# Mutating a nanobody against UBX domain-containing protein 4

Target, UBX domain-containing protein 4: MGHHHHHHMSTVARIQFRLPDGSSFTNQFPSDAPLEEARQFAAQTVGNTYGNFSLATMFPRREFTKEDYKKKLLDLELAPSASVVLLPAG

Starting nanobody, numbered sequentially: DVQLQESGGGLVQAGGSLRLSCAASGSLLSFFLVGWWRQAPGKEREFVARISSDGTIKLADSVKGRFTISIDSAENTLALQMNRLKPEDTAVYYCFAVDSDYYWGQGTQVTVSS

Computed backbone of the complex, before any changes:
């Protein structure tokens, strides 16, 4: 019989979305959610303002690819918190 | 602080060409990416082109084949070569740079008459 510790470390990802107009917004996602969920939230929030866009981090400098959007936020090192920038894609 | 200054705007007839330049107070290659945005009167800002520090270029579909973006690292200037201009290209063109945040220039007016 031992002590049981519940660890909720990295169960959520708090993501700040930095926008071209200089504003930002923040939301929380399950850390095991795909990056696509975060992108869809950003798309709903900004509407058609920026058209098609991608997400990127600055440290390390990385623009996410189509294949990355299927990966978990935790596996992309976006948990427990991260900042991303919306980049117009065309 | 980052300062961006556009130049090269003006009045040009449809079918003509224009070259915009953007000078920066710091090295342009030190940003993640730099680029151009435009805004026509009464419309939302529209992405035009960007170039990353690794050389990756993206262009808006509306300007592909007509506009070219480049960095002159020796002169530390960002350029936008605009060919086969159309009246719908009329806008204020803004230089921008991205690091942890967006930085913007003041804009330069481009007017394309039909």
């Amino acid at each position: 019989m031992g002590h049981h510790h519940h660890h909720h470390m990295s169960t959520v990802a708090r993501i700040q979305f930095r926008l071209p107009d200089g504003s930002s917004f923040t939301n929380q996602f399950p850390s095991d959610a795909p990056l696509e969920e975060a992108r869809q939230f950003a798309a709903q929030t900004v509407g058609n303002t920026y058209g098609n866009f991608s997400l990127a981090t600055m440290f390390p400098r990385r623009e996410f690819t189509k294949e990355d959007y299927k990966k978990k936020l935790l596996d992309l090192e976006l948990a427990p918190s991260a900042s991303v920038v919306l980049l117009p894609a065309g | 602080d980052v300062q961006l200054q556009e130049s090269g705007g003006g009045l040009v007839q449809a079918g003509g060409s224009l070259r915009l330049s953007c000078a920066a107070s710091g090295s342009l290659l030190s940003f993640f990416l730099v680029g151009w945005w435009r805004q026509a009167p009464g419309k939302e800002r529209e992405f035009v082109a960007r170039i990353s520090s690794d050389g990756t270029i993206k262009l808006a579909d509306s300007v592909k084949g007509r506009f070219t973006i480049s960095i002159d690292s020796a002169e530390n200037t960002l350029a936008l070569q605009m060919n086969r201009l159309k009246p719908e290209d009329t806008a204020v063109y803004y230089c921008f740079a991205v690091d942890s945040d967006y930085y913007w220039g003041q804009g330069t007016q481009v007017t394309v008459s039909s």

All structures and effects described here are computed predictions, and none has been confirmed by experiment.

## S100N

S100N, in the binder's CDR3, leaves predicted affinity about the same. Serine takes part in a backbone hydrogen bond with target R18, whereas asparagine only brushes target R18, M58 and V85. The longer polar side chain appears to add nothing, and the starting design is retained.

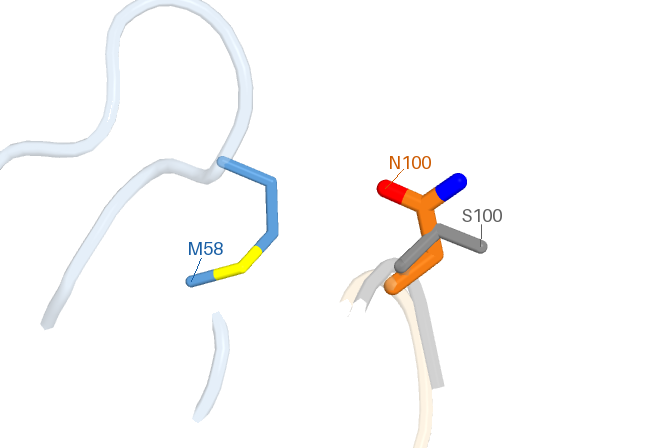
S100N is shown near target M58, with the old side chain in gray, the new one in orange and the target in blue. The close-ups each come from a single predicted structure, whose polar contacts are dashed; only those that persist from model to model count as bonds in the text.

## F32W

The CDR1 mutant F32W is expected to be a far weaker binder than the starting design. Phenylalanine rests against target A56, M58 and R61, but with tryptophan the nanobody cannot be placed reliably. The larger ring may fit this surface poorly, and F32 stays.

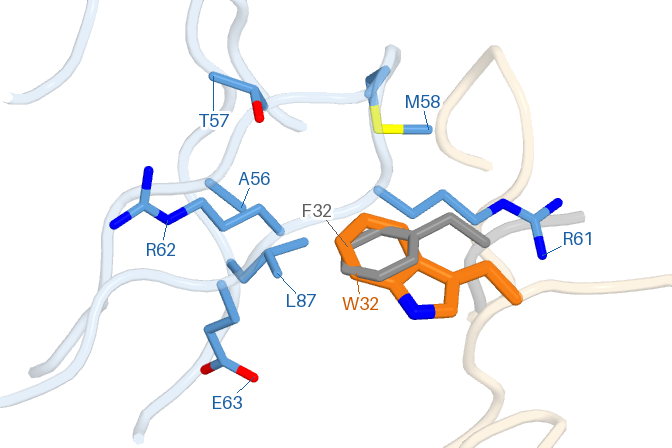
F32W is shown with target residues including A56, M58 and R61.

## S100G

S100G is predicted to strengthen binding, and this mutant becomes the best design so far. Glycine keeps the backbone hydrogen bond to target R18, so the contacts alone do not explain the gain. Having no side chain, it may let CDR3 adopt a shape less accessible to serine or asparagine.

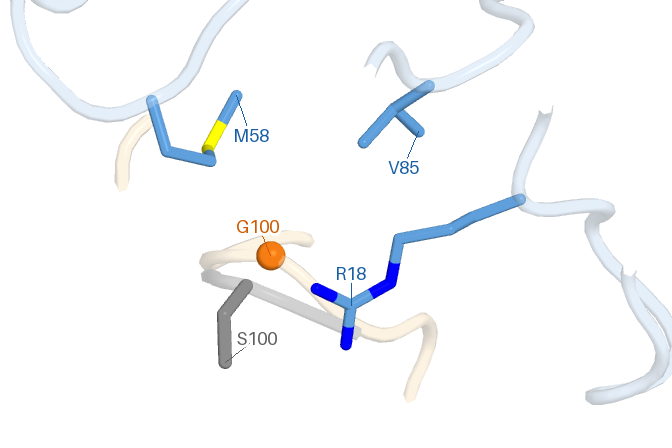
S100G appears beside target R18, M58 and V85.

## L29S

With L29S in CDR1, predicted affinity is essentially unchanged, and the mutation is not kept. Neither leucine nor serine touches the target consistently. Elsewhere, binder F32 gains contact with target L87 while binder F47 loses contact with target A89, shifts that may offset each other.

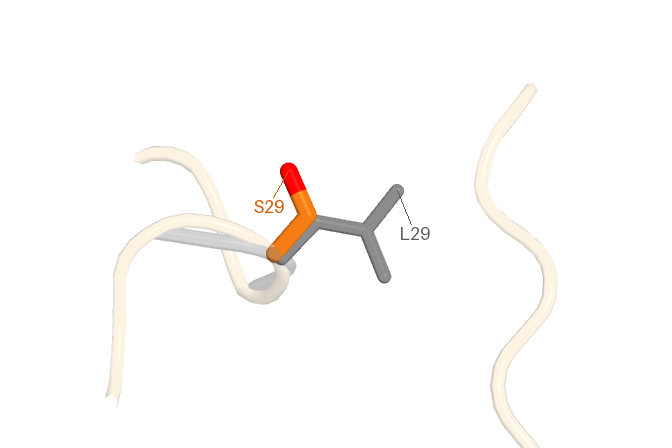
L29S is shown with no target residue near enough to draw.

## F32L

The modelled interface deteriorates with F32L. Leucine still meets target R61 but gives up the ring's contacts with target A56 and M58. Binder V98 gains packing against target V85, but binder W37 loses target Y50, and binder D99 loses its salt bridge to target R61. A smaller, branched side chain probably covers this patch less well than phenylalanine, which is retained.

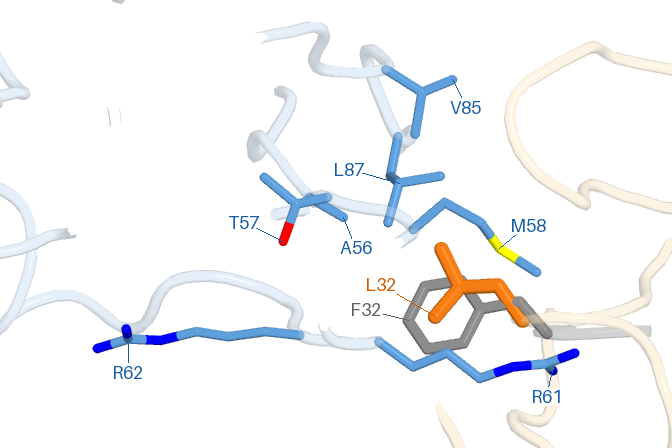
F32L is drawn among target residues including A56, M58 and R61.

## F32E/G100W/Y102W

Predicted affinity decreases sharply with F32E/G100W/Y102W, and the mutant is dropped. Beforehand, binder F32 covers target A56, M58 and R61, binder G100 bonds to target R18, and binder Y102 lies against target L19, P20 and V85. The mutant has no dependable binding geometry. A charge on a partly nonpolar patch or extra bulk in CDR3 could be responsible, but the effects cannot be separated.

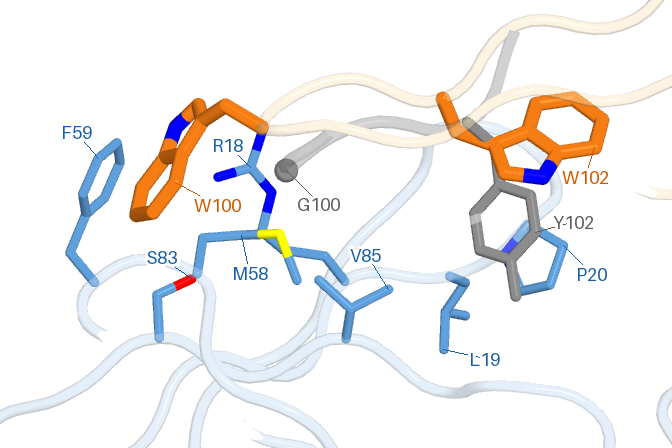
Y102W and G100W are laid onto the earlier design's pose, near target R18, L19, P20, M58 and V85.

## Y102F

Y102F, in CDR3, is predicted to weaken binding. Phenylalanine preserves the packing against target L19, P20 and V85 but loses the hydrogen bond to the backbone of target L86. Since the side chains differ only by a hydroxyl, that bond probably contributes to the interface. Tyrosine stays.

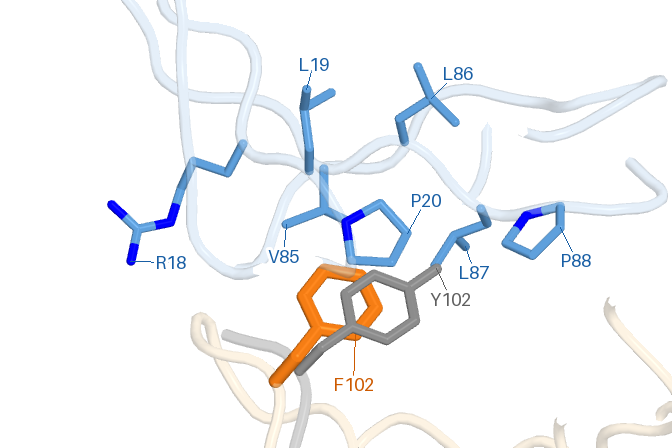
Y102F is shown with target residues including L19, P20, V85 and L86.

## Y102D

The Y102D mutant is expected to be a much weaker binder and is set aside. Its placement on the target is uncertain. Aspartate is short and charged, so it is unlikely to replace a ring lying on nonpolar target L19, P20 and V85, or to reach the backbone of target L86.

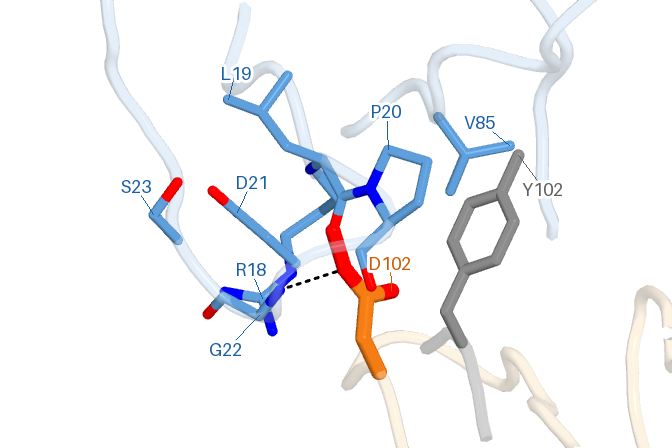
Y102D appears near target R18, L19, P20 and V85.

## D99Y/G100K/Y102R

Together, the CDR3 mutations D99Y/G100K/Y102R greatly decrease predicted affinity, and none is kept. They remove the acid that pairs with target R61, the glycine beside target R18 and the ring on target L19, P20 and V85. No reliable pose emerges. New positive charges near target R18 may be unfavorable, although no single mutation can be blamed.

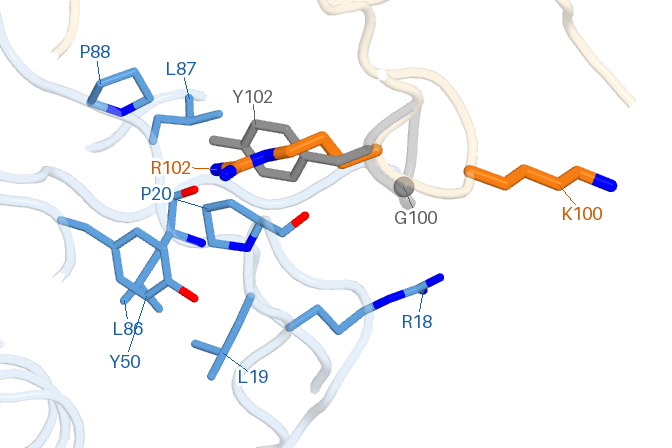
Y102R and G100K are overlaid on the earlier design's pose, with target residues including R18, L19, P20 and L86.

## L33V

The modelled interface improves with L33V in CDR1, which joins S100G in the best design so far. Both leucine and valine contact target L87, and binder R50 now also packs against target P88. The shorter valine may preserve the hydrophobic contact while letting neighboring residues settle closer.

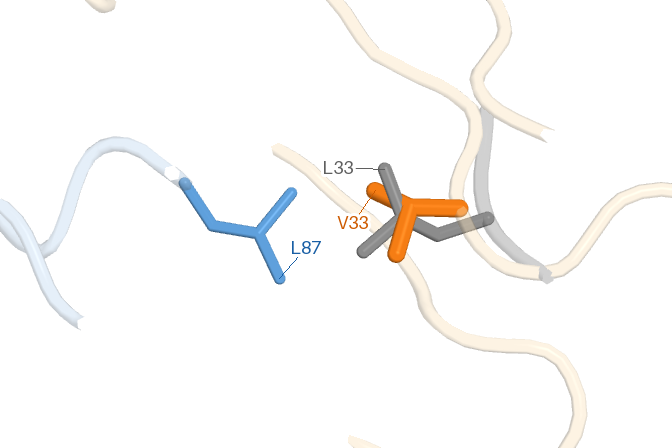
L33V is shown next to target L87.

## S53D/L59P/D101R

Predicted affinity increases with S53D/L59P/D101R, and all three mutations are carried forward. In CDR2, binder S53 only grazes target R61, whereas aspartate forms a salt bridge with it. Binder L59, also in CDR2, hardly reaches target G90, and proline makes no lasting contact.

In CDR3, D101R gives up a salt bridge to target R18 without finding a new partner, while binder V98 gains packing against target M58. The new charge pair with target R61 is a plausible source of the gain, but this mutant does not isolate it.

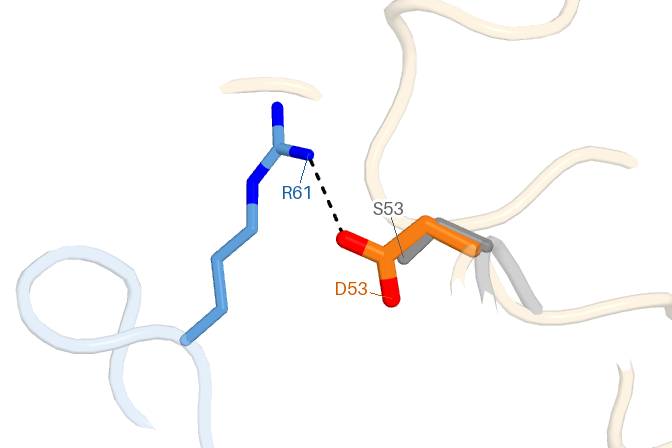
S53D is drawn beside target R61.

## R50D

R50D, in CDR2, is predicted to weaken binding severely and is discarded. Arginine forms a salt bridge with target E63, lies against target L87 and P88, and hydrogen-bonds to the backbone of that proline. With aspartate, the complex cannot be modelled with confidence. The short acid probably cannot reach these partners and may repel target E63.

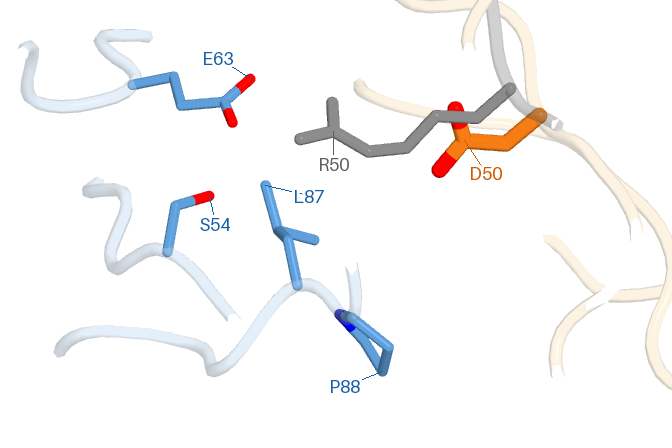
R50D is shown with target S54, E63, L87 and P88.

## F32N/D53R/Y102A

F32N/D53R/Y102A is expected to be a far weaker binder than the best design so far, which stays in place. The mutant lacks the rings that cover target A56 and M58 and target L19, P20 and V85, and it swaps an acidic partner of target R61 for a like charge. No trustworthy pose remains, and any of these changes could contribute.

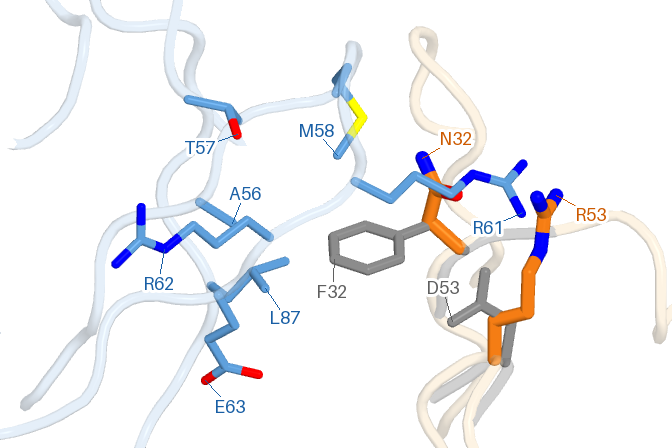
F32N and D53R are laid onto the earlier design's pose, near target A56, M58, R61 and E63.

## Y102H

With Y102H, the modelled interface deteriorates greatly, so tyrosine is kept. Histidine retains the hydrogen bond to the backbone of target L86, adds another to that of target L19, and still touches target L19 and P20. However, it loses target V85, and binder V98 loses target M58. Hydrogen bonding apparently cannot make up for a smaller, more polar ring on this hydrophobic patch.

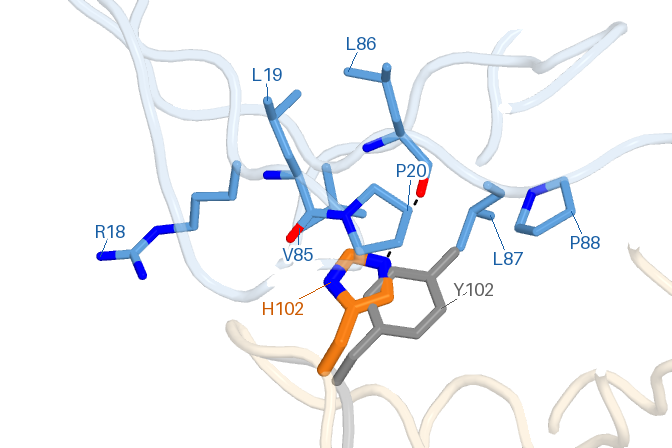
Y102H appears among target residues including L19, P20, V85 and L86.

## F96Y

Predicted affinity decreases steeply with F96Y in CDR3, and the mutation is left behind. Neither residue has a stable target contact, yet binder R50 loses its packing against target P88, and binder V98 loses target M58. The direct contacts offer no explanation, though the added hydroxyl may disturb how the binder's own residues fit together.

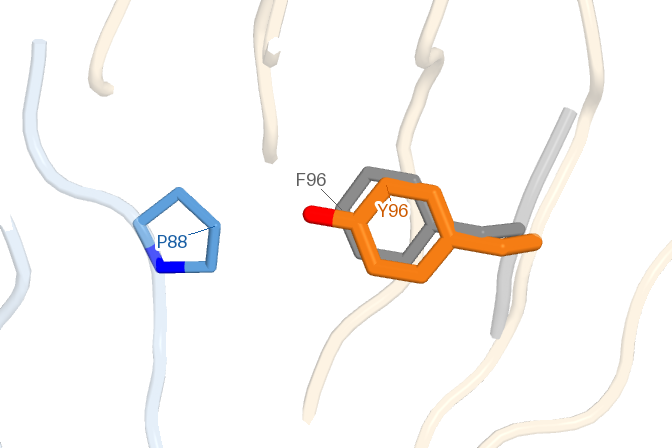
F96Y is shown near target P88.

## V33L

The reversion V33L is predicted to weaken binding, so valine remains. Both side chains touch target L87, and no contact change accounts for the difference. The result agrees with L33V and suggests that the more compact residue fits better in either background.

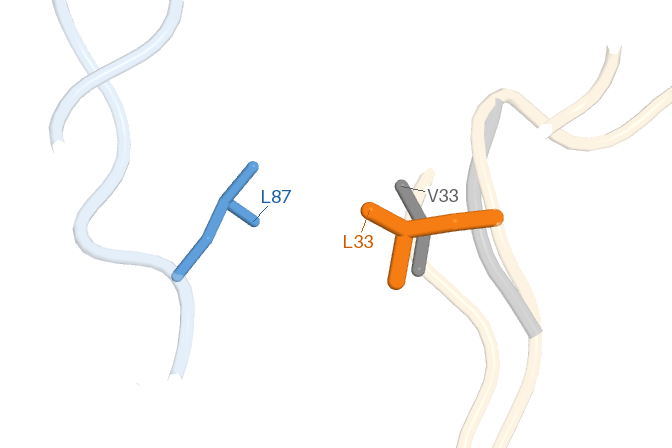
V33L is drawn next to target L87.

## F32W in the updated background

Introduced into the best design so far, F32W again causes a large decrease in predicted affinity and is rejected. This time tryptophan can be placed: it keeps phenylalanine's contacts with target A56, M58 and R61 and also reaches target T57, R62 and L87. These added contacts do not explain the loss, but the bulkier ring may crowd the site. Touching more of the target need not mean fitting it better.

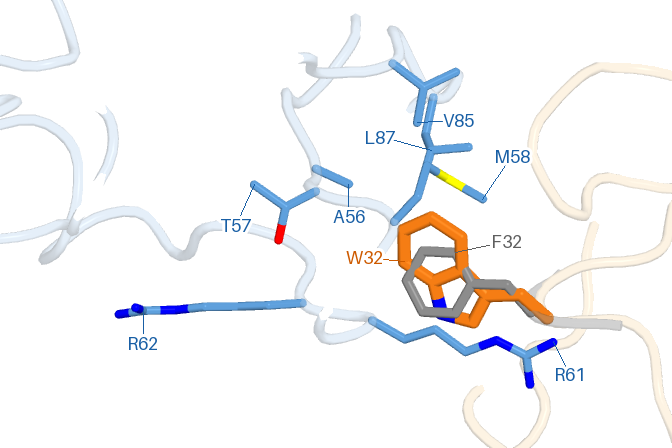
F32W is shown with target A56, T57, M58, R61, R62 and L87.

## The resulting design

The best design overall carries L33V/S53D/L59P/S100G/D101R. It is expected to be a far stronger binder than the starting nanobody, although its interface is predicted with only moderate confidence.

Final sequence: DVQLQESGGGLVQAGGSLRLSCAASGSLLSFFVVGWWRQAPGKEREFVARISDDGTIKPADSVKGRFTISIDSAENTLALQMNRLKPEDTAVYYCFAVDGRYYWGQGTQVTVSS

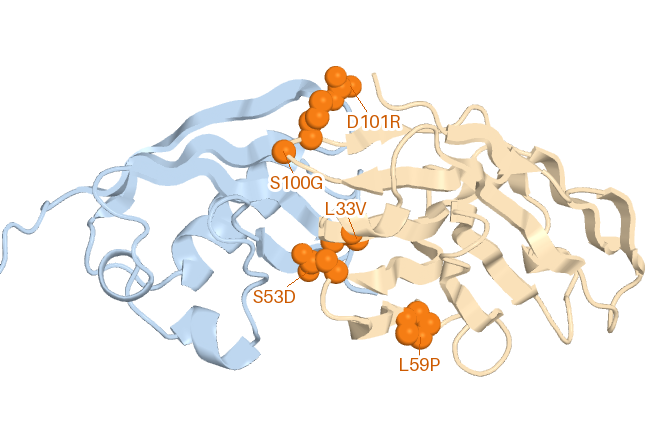
The whole final complex shows the target in pale blue and the binder in pale orange, with side chains that differ from the start as orange spheres.

## What this target wants from a binder

The predictions favor closely sized side chains on the target's nonpolar patches. Binder position 32 prefers phenylalanine against target A56, M58 and R61, and position 33 prefers valine to leucine beside target L87. Binder position 102 prefers tyrosine, which both covers target L19, P20 and V85 and bonds to the backbone of target L86. The binder's framework residues W37 and F47 add packing around target P88, though neither is varied here.

Complementary charges are also favored. Binder R50 and K58 pair with target E63, while binder D53 and D99 pair with target R61. Of these, only R50 is tested alone. Near target R18, glycine is the preferred residue among those tried at binder position 100, and the salt bridge from position 101 appears dispensable, at least alongside S53D/L59P.

On the binder, the predictions argue against tryptophan or leucine at position 32, replacing tyrosine at 102, reversing the charge at 50, and adding a hydroxyl to F96, even though that residue has no steady contact with the target.